# Changes to a nanobody directed at a DUF3253 protein

The target was a DUF3253 domain-containing protein from Ruficoccus.

Target sequence: MDEAKMRRVIFGVTRERGESGTACPSDAARKISPYKWRALMPQIIGAARRMAADGEIVMVQNGQPVDPATAKGAFRLRLPPGKF

Starting nanobody, numbered sequentially like the target: QVQLQESGGGLVQAGGSLRLSCAKSGRTDIVNTMGWFRQAPGKEREFVAAIMLSIGFANYADSVKGRFTILRDKGMNTAYLQMNSLEPEDTAVYYCAARPRGVIGINEYAFWGQGTQVTVSS

Predicted structure:
Amino acid sequence: MDEAKMRRVIFGVTRERGESGTACPSDAARKISPYKWRALMPQIIGAARRMAADGEIVMVQNGQPVDPATAKGAFRLRLPPGKF
Amino acid sequence: QVQLQESGGGLVQAGGSLRLSCAKSGRTDIVNTMGWFRQAPGKEREFVAAIMLSIGFANYADSVKGRFTILRDKGMNTAYLQMNSLEPEDTAVYYCAARPRGVIGINEYAFWGQGTQVTVSS
Repeated sequence: MDEAKMRRVIFGVTRERGESGTACPSDAARKISPYKWRALMPQIIGAARRMAADGEIVMVQNGQPVDPATAKGAFRLRLPPGKF
Repeated sequence: QVQLQESGGGLVQAGGSLRLSCAKSGRTDIVNTMGWFRQAPGKEREFVAAIMLSIGFANYADSVKGRFTILRDKGMNTAYLQMNSLEPEDTAVYYCAARPRGVIGINEYAFWGQGTQVTVSS
């Protein structure tokens, strides 16, 4: 699947949650493929981690920003802060 | 390794418009974000606007929202700051800045231009 498309959809679903909200990676997968979104989850999770590592989005666990390189388990996504 | 060159500053009447440009060169592939900061006499440097180059997402300081627009060219080597409805309080040296790829909060704006003067007369 096209990396640029994945990143745009991931960012889009996160933006829909507003500056103080969070989104699940599955929100992006479901937007791309409502019927087969579970099969997309590994790719979407990978793209979200790469976006966080590049500074395009913030990974959060338990309401706190986490490092995409070391964090384990499920995570949510938040918009970058004001000046990035 | 990354060089930034501002242009487009000058003197303008209140209510007028200016468009600043910032071209990056060198190892530009490591840059994820370009932004504008400004410093008025006797004040600390403050954030104005930033844009993520790959996604095109932009943020603004509250003081410039609705008046300023940050843009990037298709090649992602130039950022622009379109400044409309200028006020005397916008008078400052405007600095282009760039942030390398990296986790937000760890990497800071590491590359800076020399600045361009914007003067807004009443």

All structures and outcomes below were computed with a structural model, and none has been verified by experiment.

1. The first change was R99D, in the binder's CDR3, where arginine only grazed target G55 and F84. The variant was far inferior to the starting design by the score, and the model could not place it reliably on the target. A new negative charge may have been unwelcome near a loop flanked by the target's acidic D54 and E56.

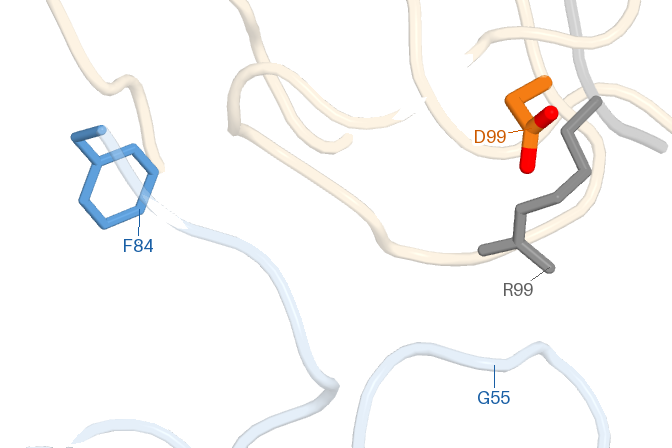
R99D beside target G55 and F84, with the old side chain in gray, the new one in orange and target residues in blue. The close-ups each come from a single predicted structure, whose polar contacts are dashed; the description keeps to bonds found in a majority of the models.

2. R99H was combined with V103A. Binder V103, also in CDR3, had packed against target P68 and shared a backbone hydrogen bond with A53. Predicted binding was essentially unchanged, and the starting design remained the running best. H99 rested against target F84, while A103 lost valine's contacts and merely brushed G55. Gains around target K83 and F84 may have offset those losses.

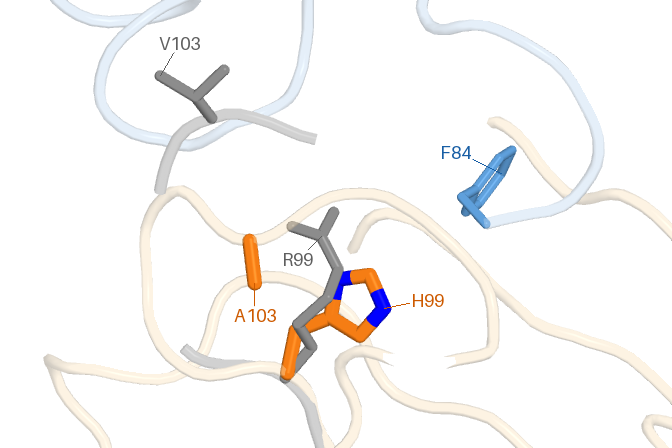
V103A and R99H with target F84, the old binder overlaid on the new pose.

3. This trial paired F57M with G102S. In CDR2, F57 lay against target F11, R15 and F84; in CDR3, G102 made backbone hydrogen bonds to target A53 and G55. Predicted binding was reduced, and no dependable pose emerged. Losing the aromatic ring or constraining the flexible glycine could each have been responsible.

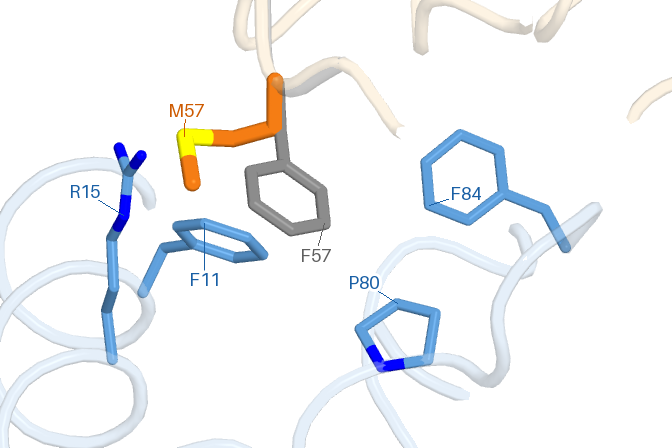
F57M near target F11, R15, P80 and F84, with the variant overlaid on the earlier pose.

4. T33G, F57W, R101F and Y109S were made together. Binder T33 skimmed target F84, F57 packed against F11, R15 and F84, R101 formed a salt bridge with D54, and Y109 hydrogen-bonded to the K83 backbone. The variant was expected to be a much weaker binder. Its placement was uncertain, and the lost charge pair was only one of several possible causes.

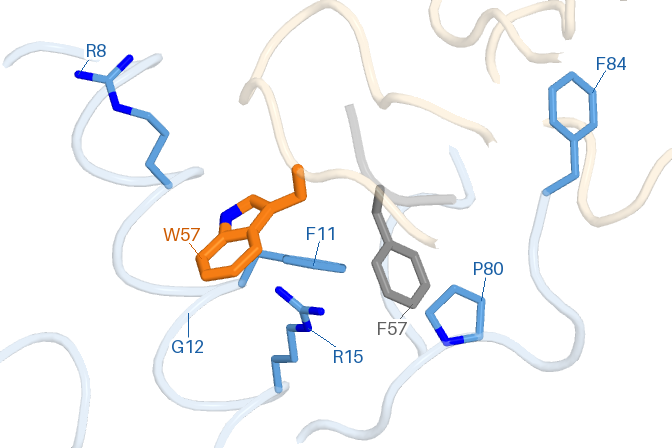
F57W with target R8, F11, G12, R15, P80 and F84.

5. Next came R99I and Y109N, replacing the arginine beside target G55 and F84 and the tyrosine bonded to the K83 backbone. By the score, the result was inferior to the running best. I99 packed against target F84, but N109 found no lasting partner. The pose shifted, bringing binder T33 and F47 onto F84 while contacts with target P80 and G82 disappeared. Added packing around F84 was apparently not enough by itself.

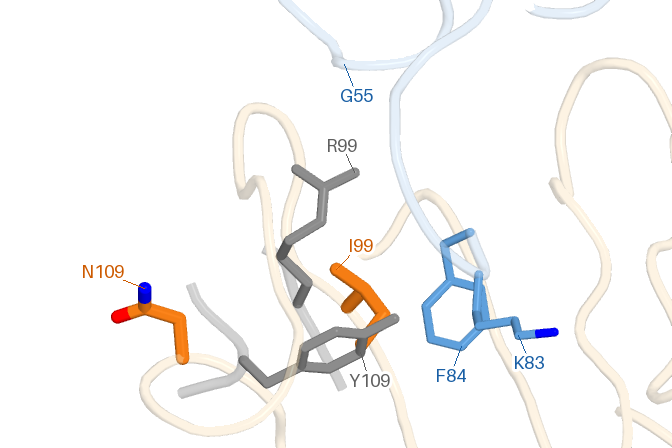
R99I and Y109N with target G55, K83 and F84.

6. A50E, M52K, F57V and N59T all altered CDR2. Each original residue touched target F84; M52 also met E56 and P80, F57 met F11 and R15, and N59 hydrogen-bonded to the G82 backbone. Predicted binding was greatly reduced, with no credible pose. Introducing charges and removing a ring probably spoiled a largely nonpolar surface suited to the target's phenylalanines.

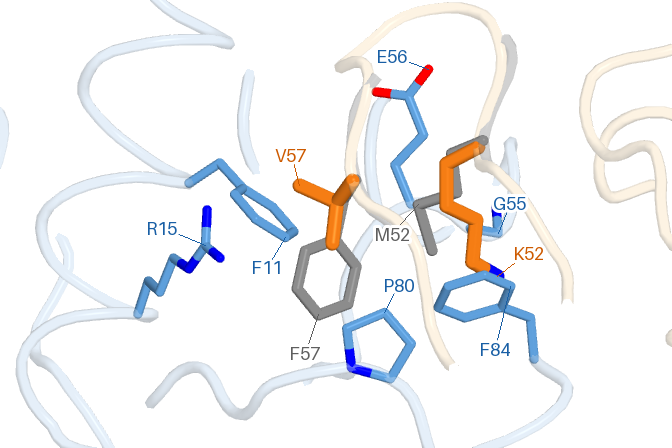
M52K and F57V near target F11, R15, E56, P80 and F84, with the variant overlaid on the earlier pose.

7. I55V was tried with Y109K. Binder I55, in CDR2, packed against target F11 and E56, and Y109 held the K83 backbone. The pair was superior by the score and became the running best. V55 lay against target R7 and F11, while K109 made no persistent contact. Binder T33 and framework residues F37 and F47 now packed against target F84, although some contacts with P80 and G82 were lost. A better seat for F84 may have helped, but neither change could be credited alone.

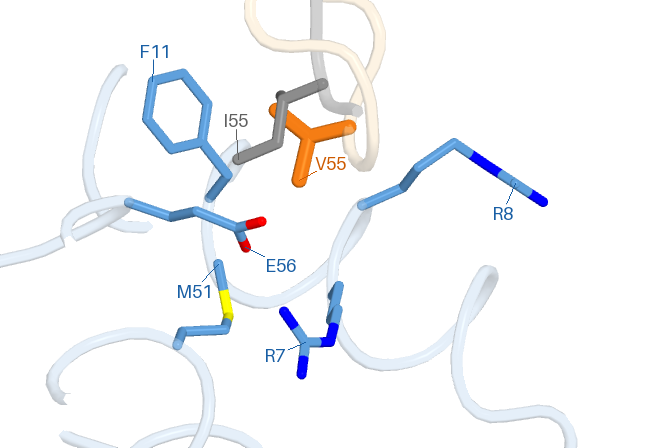
I55V with target R7, R8, F11, M51 and E56.

8. I104Y replaced a CDR3 isoleucine nestled among target G55, V58, P80 and P81. The model predicted a much weaker binder than the new running best. Tyrosine kept V58 and reached P68 but left the other partners, and binder V103 stopped packing against target A53. The ring was probably too large for the site.

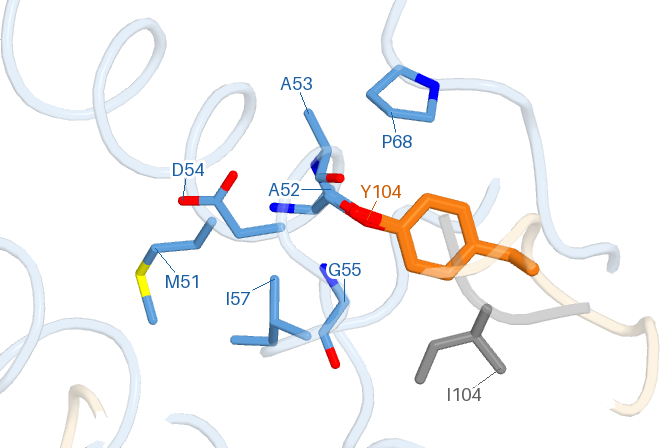
I104Y with target M51, A52, A53, D54, G55, I57 and P68.

9. V55L and K109Y changed the valine against target R7 and F11 and restored tyrosine in place of a lysine with no stable contact. Predicted binding fell sharply. L55 added a contact with target E56, while Y109 only grazed G82. In a shifted pose, binder F37 and F47 left target F84, and N32 lost its hydrogen bond to D54. These losses may have outweighed new contacts from binder N59 and R99 to F84.

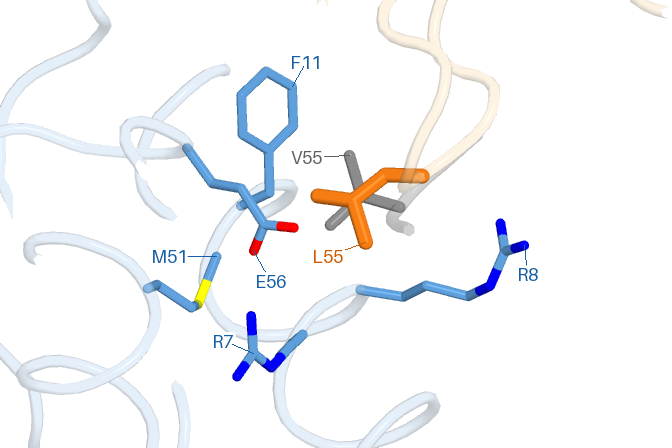
V55L with target R7, R8, F11, M51 and E56.

10. I104V removed a single carbon from the side chain lying among target G55, V58, P80 and P81. Predicted binding improved, and this design became the running best. Valine kept the same partners, so the contacts did not explain the gain. The smaller nonpolar group may simply have fitted with less strain.

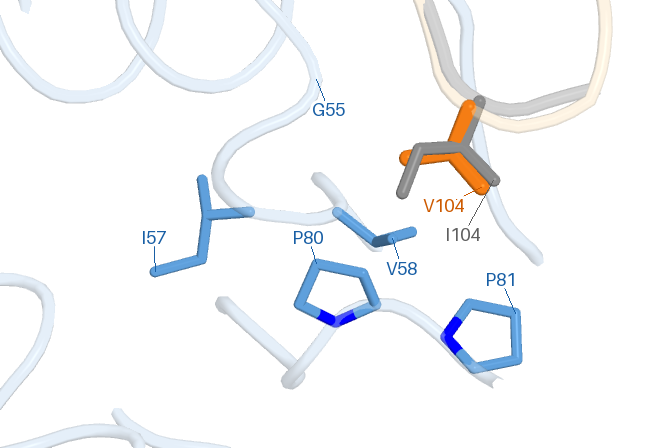
I104V with target G55, I57, V58, P80 and P81.

11. V55L was combined with R101W. Binder V55 touched target R7 and F11, and R101 lay against D54. This variant was far inferior by the score. L55 exchanged R7 for E56, and W101 packed against target D54 and E56. Hydrogen bonds formed elsewhere, but those from binder N32 to target D54 and binder G102 to target A53 were lost, as was a salt bridge from binder D62 to target K83. A bulky neutral ring may have suited the acidic patch poorly, though leucine could also have contributed.

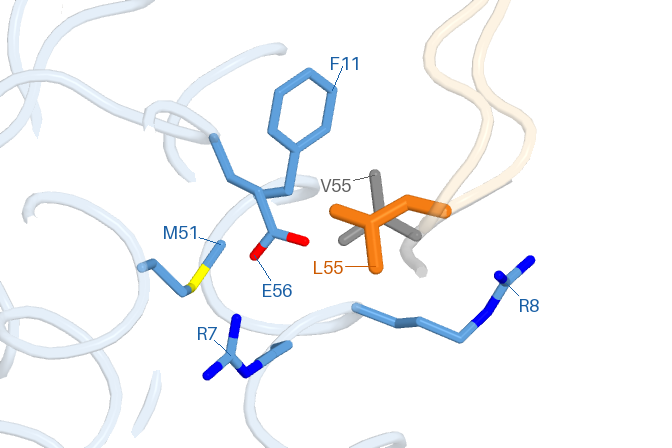
V55L with target R7, R8, F11, M51 and E56.

12. V104T put a hydroxyl in place of a methyl group on the valine packed against target G55, V58, P80 and P81. A much weaker binder was predicted. Threonine left that site and barely reached target D67, and binder G102 lost its backbone bond to target D54. Since threonine and valine are similar in shape, the likely cause was polarity in a nonpolar recess.

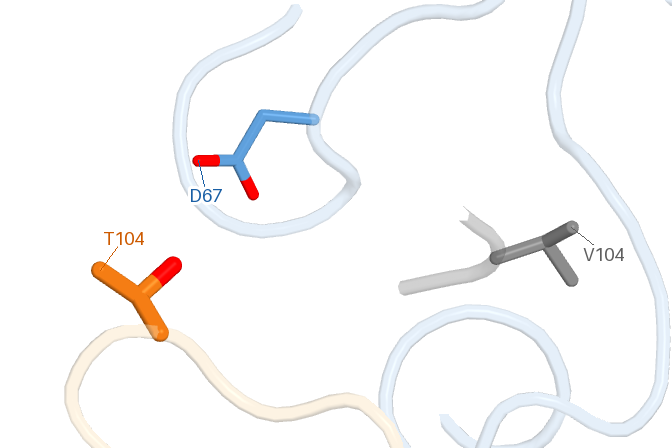
V104T with target D67, the old binder overlaid on the new pose.

13. G102W replaced the glycine whose backbone now hydrogen-bonded to target A53, D54 and G55. Predicted binding was severely reduced, and the model settled on no reliable pose. Such a close approach between backbones probably left no room for tryptophan.

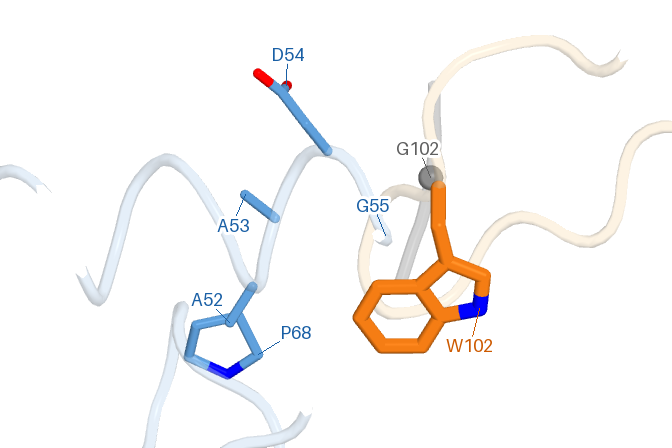
G102W near target A52, A53, D54, G55 and P68, with the variant overlaid on the earlier pose.

14. This trial combined N32Y, G35D, F57Y and V103I. In CDR1, N32 bonded to the target D54 backbone and G35 grazed F84; binder F57 packed against F11 and R15, and V103 held A53 and P68. The score put the variant far below the running best. Y57 kept its partners and added F84, but Y32, D35 and I103 had no consistent contacts. The pose moved, and binder F37 and F47 lost target F84. An aspartate beside that ring's seat was one plausible cause.

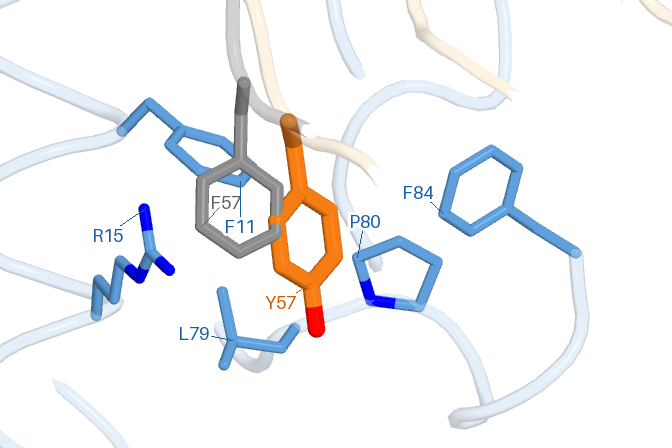
F57Y with target F11, R15, L79, P80 and F84.

15. G102K placed lysine at the glycine bonded to the backbone of target A53, D54 and G55. It was expected to bind much more weakly. Lysine only brushed those residues, and neighboring binder V103 lost its bond to A53 and its packing against P68. Even a charge complementary to D54 did not compensate, suggesting that this position needed glycine's small size or flexibility.

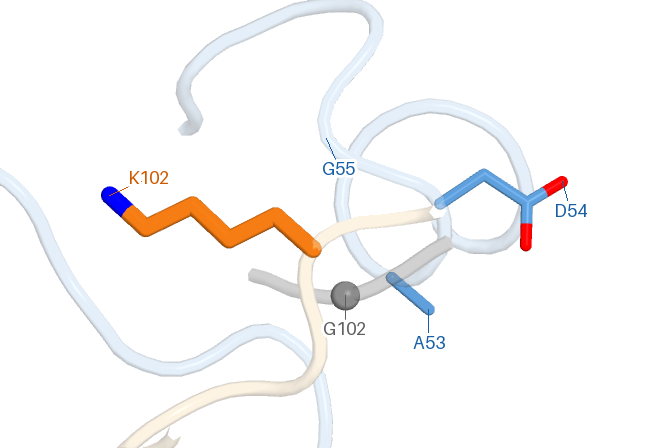
G102K with target A53, D54 and G55.

16. N32Q, A58Q, N107H and E108Q were introduced together. Only binder N32 had a steady target contact, its hydrogen bond to the D54 backbone. The variant was superior by the score, and all four changes were carried forward. Q32 bonded to the backbone of both target D54 and G55 and packed against E56, while the other new residues made no steady contact. Glutamine's longer reach was a plausible explanation, although this trial did not isolate it.

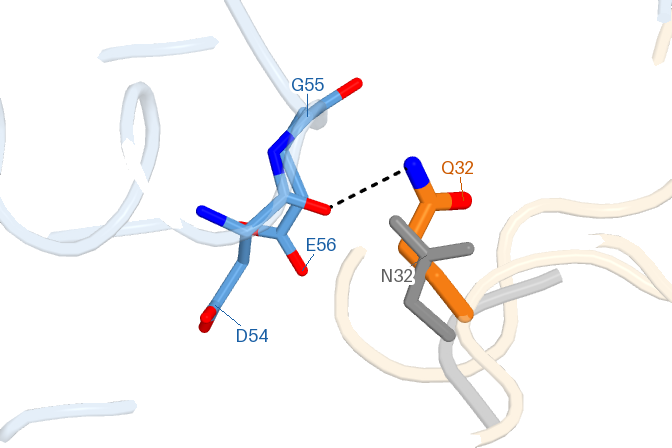
N32Q with target D54, G55 and E56.

17. F57E, A97F, A98T and V103I followed. Binder F57 lay against target F11 and R15, A97 packed against F84, A98 grazed it, and V103 held A53 and P68. Predicted binding dropped steeply. E57 gained a salt bridge with target R15, F97 and I103 kept the earlier contacts, and T98 had none that lasted. However, binder F47, N59 and Y60 lost contacts with target K83. The larger F97 may have crowded the target's tail, or glutamate may have been a poor neighbor for F11.

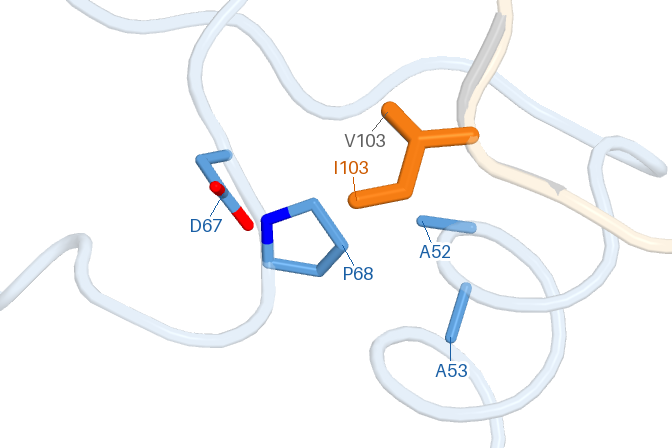
V103I with target A52, A53, D67 and P68.

18. G35T, R99H, V103A and V104I were made together. Binder G35 skimmed target F84, R99 packed against it, V103 held A53 and P68, and V104 met G55, V58, P80 and P81. The variant was far inferior by the score. A103 and I104 kept their partners, but T35 and H99 only brushed target K83. The pose shifted, taking binder F37 and F47 off target F84 and V55 off F11. A side chain at binder position 35 may have obstructed the seat for F84, though the changes could not be separated.

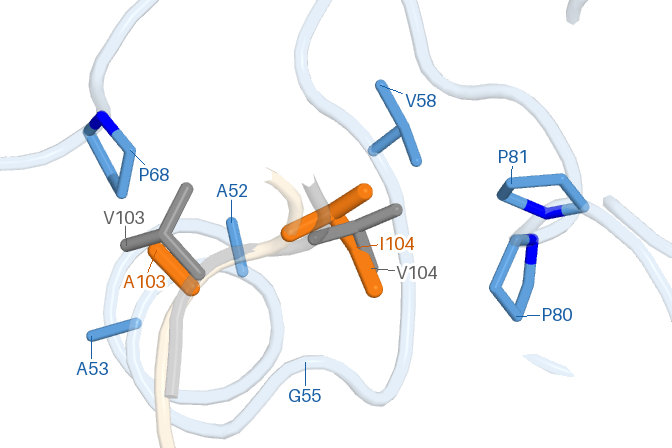
V104I and V103A with target A52, A53, G55, V58, P68, P80 and P81.

The best design overall came from trial 16 and carried N32Q, I55V, A58Q, I104V, N107H, E108Q and Y109K. It was expected to be a much stronger binder than the starting design, and its interface was modelled with confidence.

Final sequence: QVQLQESGGGLVQAGGSLRLSCAKSGRTDIVQTMGWFRQAPGKEREFVAAIMLSVGFQNYADSVKGRFTILRDKGMNTAYLQMNSLEPEDTAVYYCAARPRGVVGIHQKAFWGQGTQVTVSS

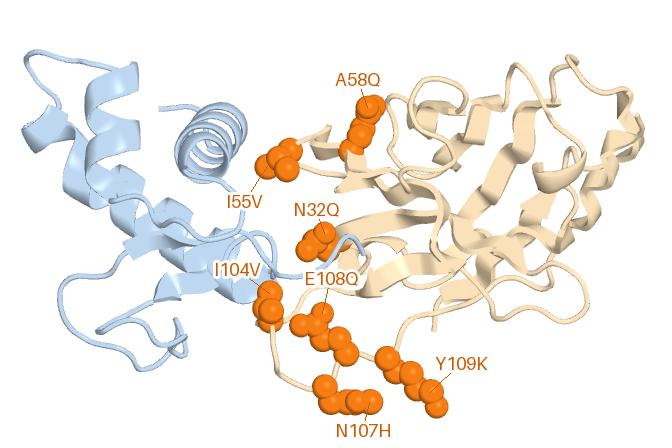
The final complex, with the target in pale blue, the binder in pale orange and side chains that differ from the start as orange spheres.

Along the target's A53 to G55 segment, the predictions favored close backbone pairing, with glycine at binder position 102 and V103 bonding to A53 while covering P68. Binder Q32 supplied an amide for the same segment, and R101 a positive partner for D54. Position 104 needed a compact nonpolar side chain against target G55, V58, P80 and P81: valine outscored isoleucine, while tyrosine and threonine fared much worse.

At the target's tail, the favored design seated F84 among binder T33, F37, F47, A50, A97 and R99, with glycine left at 35. Target K83 was held by hydrogen bonds from binder N59 and Y60 and a salt bridge from D62. Binder M52, V55 and F57 gave target F11 a nonpolar cover, with V55 also reaching R7 and F57 reaching R15.

The predictions argued most clearly against replacing binder G102, adding a ring or hydroxyl at 104, and placing aspartate at 99. Replacing G35, F57 or R101, or using leucine at 55, also accompanied poorer scores, but only in combination with other changes.